# A nanobody against an antibiotic biosynthesis monooxygenase

A strand lying beside a helix poses a mixed chemical problem: backbone groups need hydrogen-bond partners, while nonpolar side chains must be covered without stranding the charges around them. The site here is such a surface, on an antibiotic biosynthesis monooxygenase from Alphaproteobacteria. All structures and binding outcomes below are computational estimates, and none has been measured.

Target sequence: MPILIAGTIDFDPTRAEAAIRDGEPYIEASRREKGCIAYNWALDPLVPGRVHVYEEWEDEPALAGHFRDQSYVSMRDHLGQYGLIKSSVRKYRCDAVASVYDSKGVPRPDFQAEGE

Starting nanobody: QVQLQESGGGLVQAGGSLRLSCTTSGFPSDLLALSWFRQAPGEEREFVGAINLFLLTTDYADSVKGRFTISRDNAKNTFYLQMNSLKTEDTAVYYCAASEKYIEDLRDESKYDYWGQGTQVTVSS

Co-folded model of the target and the binder:
């Protein structure tokens, strides 16, 4: 079952972009880890200093490996140097995954989107 | 609703041990600092020890270094203060404090927005 990690981290607005750019080696290393499906950090264009975090891991063992990896430890230490203010990041265990759109291109809120 | 709840206080002989717990719940964002403070009757509140929850680094008052250890159990949302080699001067009400904001000086009590009710620790000779 996939694990999603999503949320925000707020930094000093003058340093947030540098926090991401200077963290590139750690981001690239995390993307190469076994079981990493997605690993993204992006500035919020409307809220100064806010960074959006999105990660996707194949399962709990993959995420556990990430938390023990040197790239995770190094990124955490790195981010602590850029005027960290607040963090609100959560993990989600998926029980279902489905396309947003059915075969006709219609957006569906259900996970049993079959037919018309 | 935000909750901080201390437990584990009590009466202990000098040289003994106690483990205090602080259970946290209901915080809308991540906790970035947790601290223990204590206050003896007629005294000002004083720093005991703290953890930076982002970097996972700890700081301790000189009077407790080597005797007290902070640890946590993320699965239970619980933080511990293990107190060993207790002395009569450790007698106090112990408070857990927490912050959702990053704190550079973990000893600065004015930076903590959330406080528990306290738990009494009494060390008899």
């Amino acid at each position: 079952m996939p694990i999603l990690i999503a949320g925000t981290i707020d930094f000093d607005p003058t340093r947030a972009e540098a926090a991401i750019r200077d963290g590139e080696p750690y981001i690239e290393a995390s993307r190469r880890e076994k079981g990493c499906i997605a690993y993204n950090w992006a500035l919020d264009p409307l809220v100064p200093g806010r960074v959006h975090v999105y990660e996707e891991w194949e399962d709990e063992p993959a995420l556990a490996g990430h938390f023990r990896d040197q790239s995770y430890v190094s990124m955490r230490d790195h981010l602590g140097q850029y005027g960290l203010i607040k963090s609100s990041v959560r993990k989600y265990r998926c029980d279902a995954v489905a396309s947003v759109y059915d075969s006709k291109g219609v957006p569906r809120p259900d996970f049993q989107a079959e037919g018309e | 609703q935000v909750q901080l709840q201390e437990s584990g206080g009590g009466l202990v002989q000098a040289g003994g041990s106690l483990r205090l717990s602080c259970t946290t719940s209901g915080f809308p964002s991540d906790l970035l600092a947790l601290s223990w403070f204590r206050q003896a009757p007629g005294e000002e509140r004083e720093f005991v020890g703290a953890i930076n929850l982002f970097l996972l680094t700890t700081d301790y008052a000189d009077s407790v270094k080597g005797r007290f250890t902070i640890s946590r159990d993320n699965a239970k949302n619980t933080f511990y203060l293990q107190m060993n080699s207790l002395k009569t001067e450790d007698t106090a009400v112990y408070y857990c404090a927490a912050s959702e904001k990053y704190i550079e000086d973990l000893r600065d009590e004015s930076k903590y927005d959330y406080w528990g009710q306290g738990t009494q620790v009494t060390v008899s000779s």

Numbering runs sequentially along each chain and follows no antibody scheme. Each candidate is made from and compared with the baseline, the best design so far.

## CDR1 at the strand, and the base of CDR3

Asp30Gln, in the nanobody's CDR1, is predicted to impair binding severely. Asp30 pairs backbone to backbone with target Ser87, hydrogen-bonds to that serine and to the Val89 backbone, rests against Ser87 and Ser88, and forms a salt bridge with Arg90. With glutamine, the model cannot place the nanobody reliably. The added length and lost charge may both disturb this network.

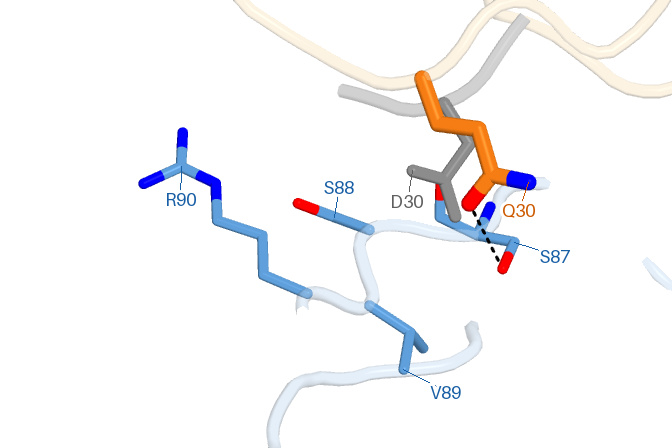
Asp30Gln beside target Ser87, Ser88, Val89 and Arg90, with the old side chain gray, the new one orange and target residues blue. Dashes in these pictures mark polar contacts in a single prediction; the text goes by what most predictions agree on, which may be fewer bonds.

Ser110Glu, in CDR3, ranks about level with the baseline and is not kept. Neither side chain makes lasting contact with the target, so the new charge has no evident partner there.

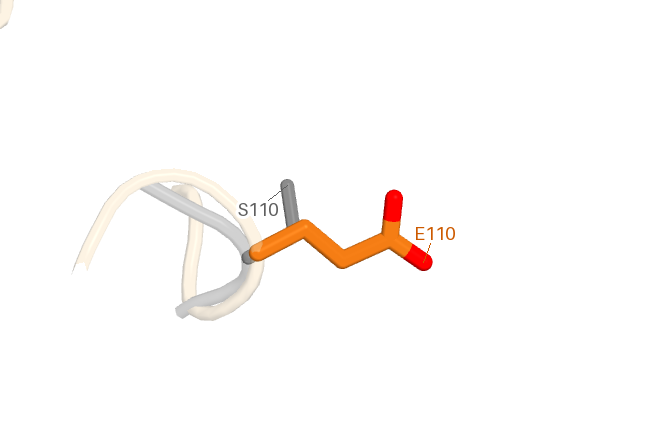
Ser110Glu, with no target residue near enough to draw.

Asp30Trp ranks far lower, and no dependable pose emerges. A bulky indole probably cannot fit where the short carboxylate meets the target strand, nor accept the same hydrogen bonds.

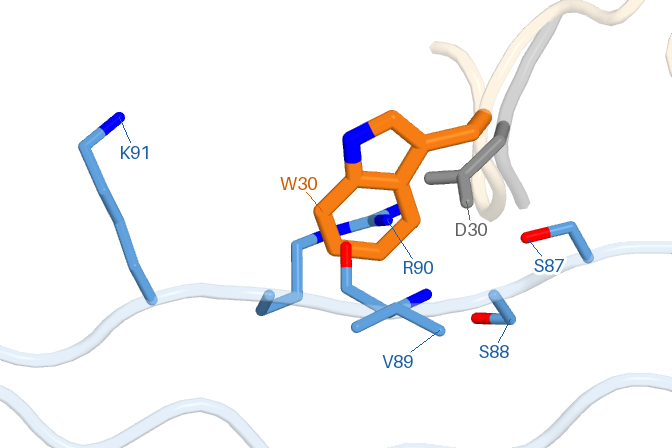
Asp30Trp laid onto the baseline pose, beside target Ser87 through Lys91.

## CDR2 at the helix, alongside CDR1

Leu56Gln leaves predicted binding about the same and is not adopted. This CDR2 leucine lies against Arg76 on the target helix, whereas glutamine only grazes it. That packing appears to contribute little.

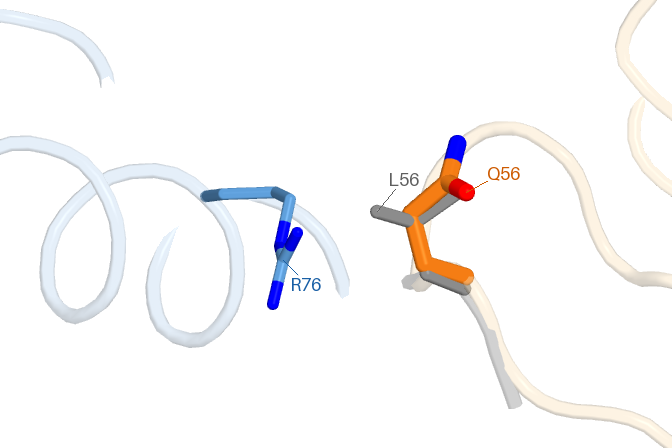
Leu56Gln next to target Arg76.

With Leu55Gly, the nanobody is much less likely to bind, by the model, and its placement becomes uncertain. Leu55 only brushes target Arg76, Asp77 and Gly80, so its contacts do not explain so large a loss. Glycine may make CDR2 too flexible to hold its shape.

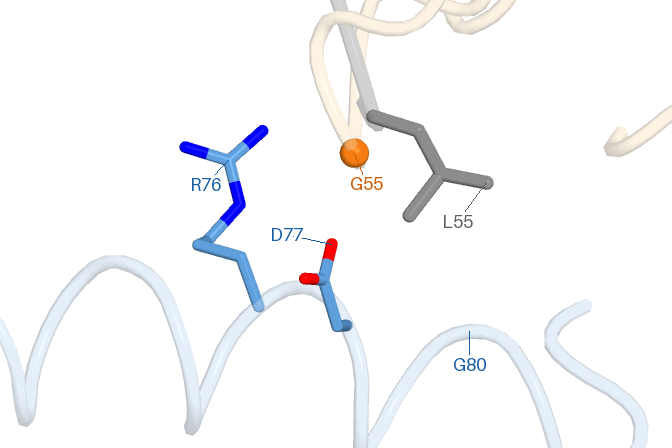
Leu55Gly near target Arg76, Asp77 and Gly80.

Phe54Tyr ranks far below the baseline. The CDR2 phenylalanine nestles among target Arg76, Leu79 and Leu84, while the tyrosine candidate has no trustworthy pose. The only addition is a hydroxyl at the ring's tip, which may lack room or a polar partner in this largely nonpolar recess.

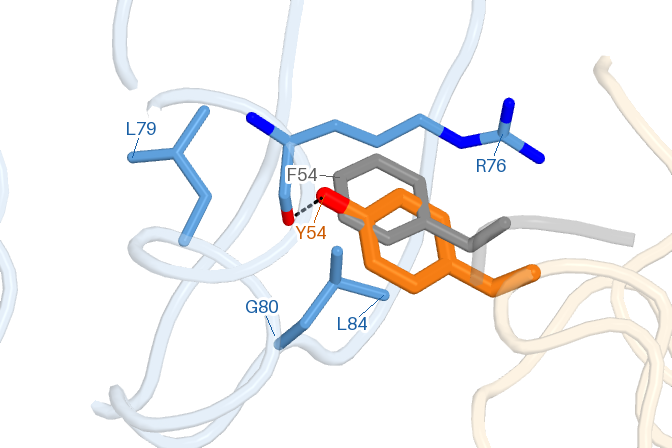
Phe54Tyr among target Arg76, Leu79, Gly80 and Leu84.

Asp30Trp/Leu56Ala is predicted to impair binding greatly. With no reliable pose, neither the bonds to the target strand nor the packing against target Arg76 can be followed. Asp30Trp alone already causes a large drop, so this pair says little about alanine.

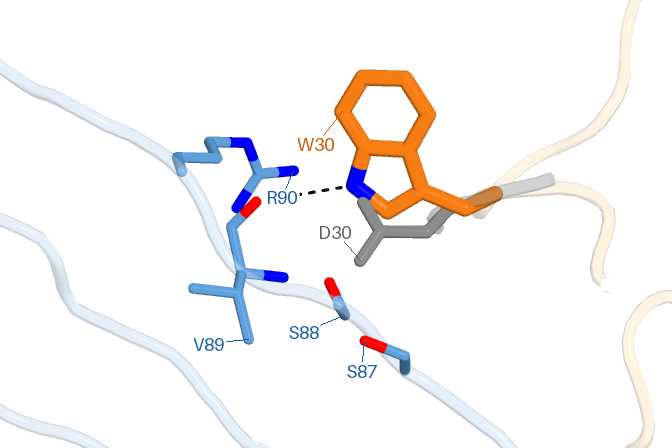
The Asp30Trp substitution of this pair, beside target Ser87 through Arg90.

Asp30Arg/Leu56Phe also ranks far lower and cannot be placed with confidence. Arginine puts a positive charge where aspartate pairs with target Arg90, making repulsion plausible. Any effect of the larger ring beside target Arg76 cannot be separated out.

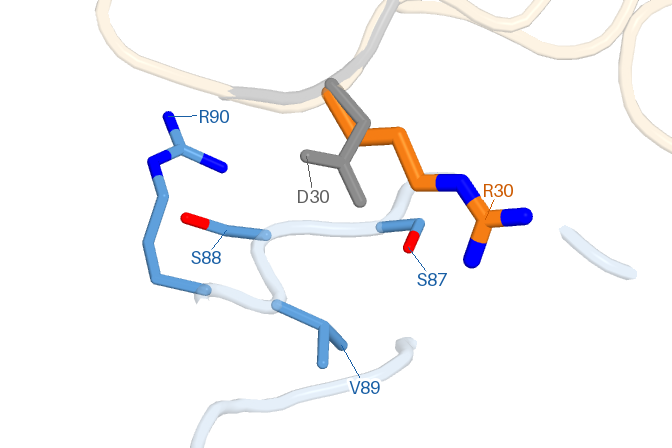
Asp30Arg laid onto the baseline pose, beside target Ser87 through Arg90.

Leu56Asp makes no appreciable difference to the ranking, and the starting design remains the baseline. Aspartate could in principle pair with target Arg76, but it loses the leucine's packing and settles on no partner. Opposite charges near each other do not guarantee a salt bridge.

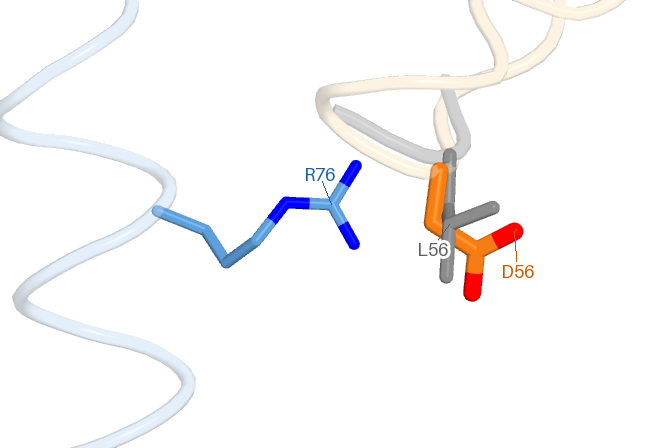
Leu56Asp next to target Arg76.

## CDR3 and the recess beside the helix

Lys101Ile/Asp113Glu, both in CDR3, is predicted to improve binding and becomes the baseline. Lys101 only skims target Ile85 and Lys86, whereas Ile101 packs against Lys86. Isoleucine may suit that lysine's hydrocarbon stem while removing a like charge from its neighborhood. Nanobody position 113 has no stable target contact before or after, but neither substitution is tried alone, so the gain belongs to the pair.

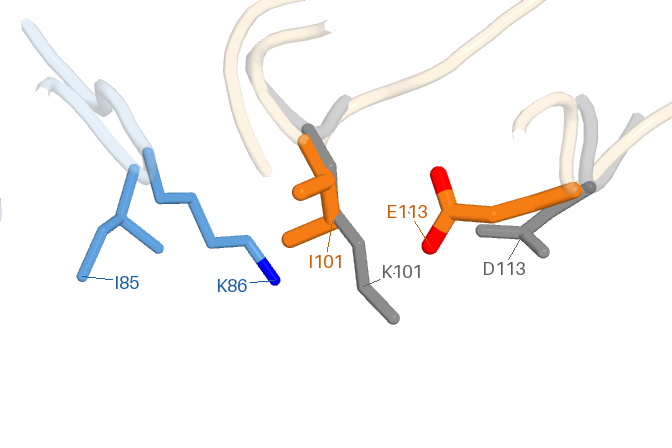
Lys101Ile/Asp113Glu, with target Ile85 and Lys86.

Phe54Trp ranks higher than this new baseline and is carried forward. Tryptophan keeps the phenylalanine's packing against target Arg76, Leu79 and Leu84, along with the hydrogen bond from its own backbone to Arg76. It also reaches target Ile9 and hydrogen-bonds to the Arg76 backbone. The indole seems to fill the recess more completely, with its NH finding a partner that a tyrosine hydroxyl may be unable to reach.

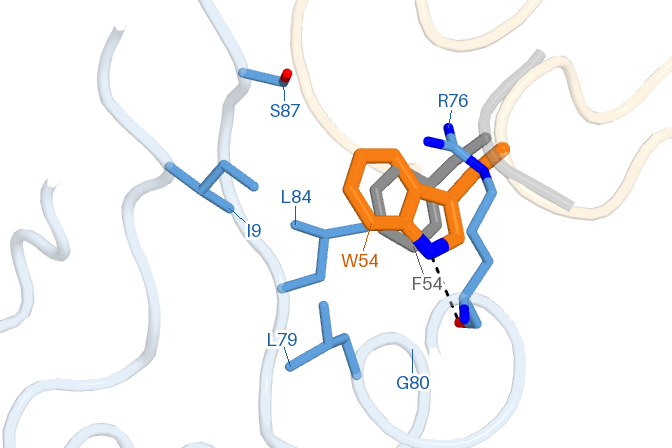
Phe54Trp among target Ile9, Arg76, Leu79, Gly80, Leu84 and Ser87.

## The three loops across strand and helix

Asp30Gly/Tyr102Asn is much less likely to bind, by the model. Gly30 retains only a glancing contact with target Ser87 in place of the aspartate's network. In CDR3, Asn102 keeps the tyrosine's packing against target Leu84 and Ile85 and its backbone pairing with Ile85. Elsewhere, nanobody Pro28 loses its backbone hydrogen bond to target Arg90, and Trp54 no longer reaches target Ile9. This suggests that loosening CDR1 shifts the wider interface, though the smaller side chain at 102 may contribute.

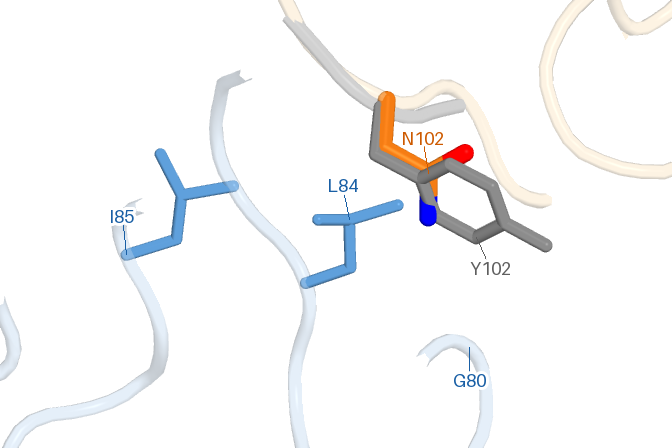
The Tyr102Asn substitution of this pair, near target Gly80, Leu84 and Ile85.

Ser29Val/Tyr102Met ranks lower. In CDR1, Ser29 rests against target Ser88, while valine merely grazes Arg90. Met102 preserves the tyrosine's contacts with target Leu84 and Ile85. Nanobody Leu32 gains packing against target Leu84, and nanobody Glu100 gains a salt bridge with Lys86, but Asp30 loses its backbone pairing with target Ser87 and its contact with Ser88. The gains apparently do not repay a poorer fit along the strand, although neither substitution can be blamed alone.

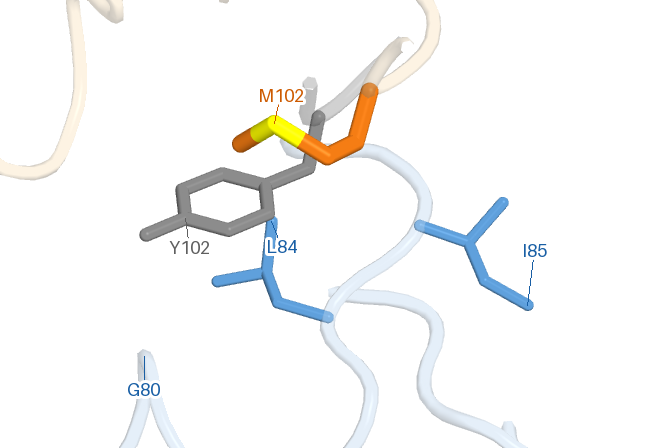
The Tyr102Met substitution of this pair, near target Gly80, Leu84 and Ile85.

For Asp30His/Leu32Gln, the model predicts a large loss of binding and finds no convincing pose. Histidine replaces the carboxylate that bonds to the target strand, and glutamine puts a polar amide where the CDR1 leucine lies against target Lys86. Either change could be costly.

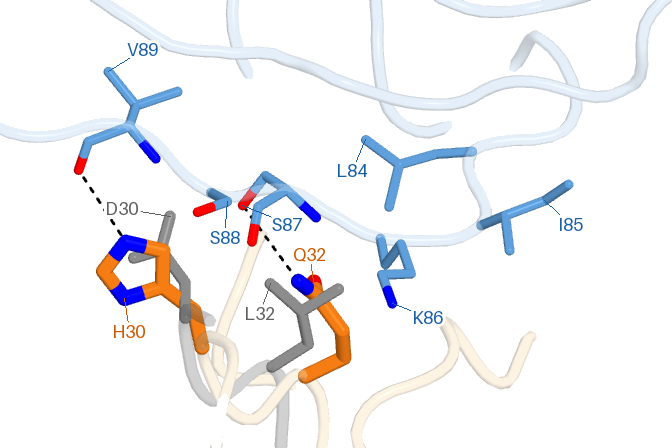
Asp30His/Leu32Gln along target Leu84 through Val89.

Trp54His ranks far lower. Histidine keeps both hydrogen bonds with target Arg76, adds another, and still packs against Arg76 and Leu84, but it loses target Ile9 and Leu79. Filling the nonpolar recess appears to matter more than extra polar bonding.

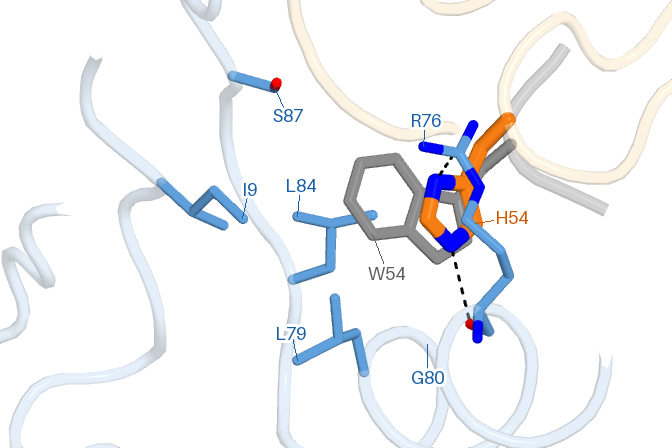
Trp54His among target Ile9, Arg76, Leu79, Gly80, Leu84 and Ser87.

Asp30Pro/Leu32Ile is predicted to impair binding sharply, leaving the pose unresolved. Proline has neither a carboxylate nor a backbone NH and constrains the loop, which could prevent pairing with target Ser87. Isoleucine's earlier branching may also alter the fit against target Lys86, and the two effects are not separated.

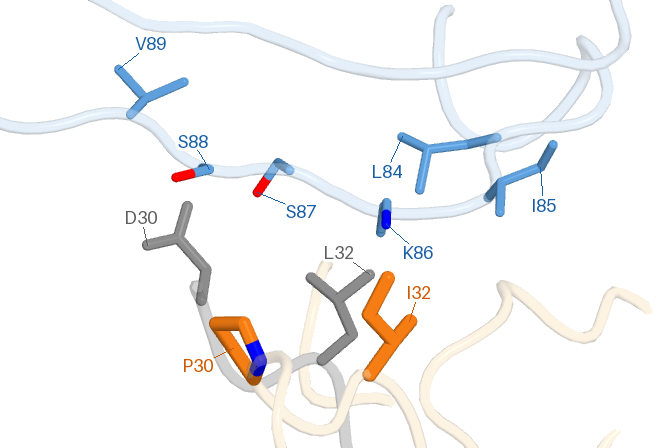
Asp30Pro/Leu32Ile along target Leu84 through Val89.

## The whole interface

The best design carries Phe54Trp/Lys101Ile/Asp113Glu. It ranks far higher than the starting nanobody, with moderate confidence in its predicted interface.

Final nanobody: QVQLQESGGGLVQAGGSLRLSCTTSGFPSDLLALSWFRQAPGEEREFVGAINLWLLTTDYADSVKGRFTISRDNAKNTFYLQMNSLKTEDTAVYYCAASEIYIEDLRDESKYEYWGQGTQVTVSS

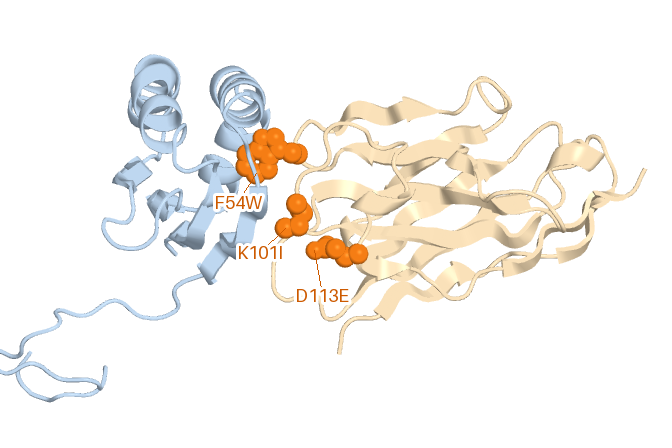
The final complex, with the target pale blue, the nanobody pale orange and the side chains of Phe54Trp/Lys101Ile/Asp113Glu as orange spheres.

The predictions favor a binder that pairs with the target strand and fills the recess beside the helix. On the strand, they favor a short, acidic Asp30 bonded to target Ser87 and Val89, as every candidate that replaces it ranks far lower. Its starting salt bridge with target Arg90 is absent from the final model, so its hydrogen bonds may be the more important feature. Nanobody Pro28, Ser29 and Leu32 support this stretch. Tyr102 supplies backbone pairing with target Ile85, though the need for its ring is never tested alone.

At the helix, the predictions favor a large, mostly nonpolar aromatic at nanobody position 54, with tryptophan preferred to phenylalanine, and a retained Leu55, which rests against target Asp77 in the final model. Near target Lys86 they favor nonpolar Ile101, tested only together with Glu113. Nanobody positions 56 and 110 tolerate the polar replacements tried, without gain. The changes to avoid are replacing Asp30 or disturbing its backbone pairing, putting tyrosine or histidine at 54, and putting glycine at 55.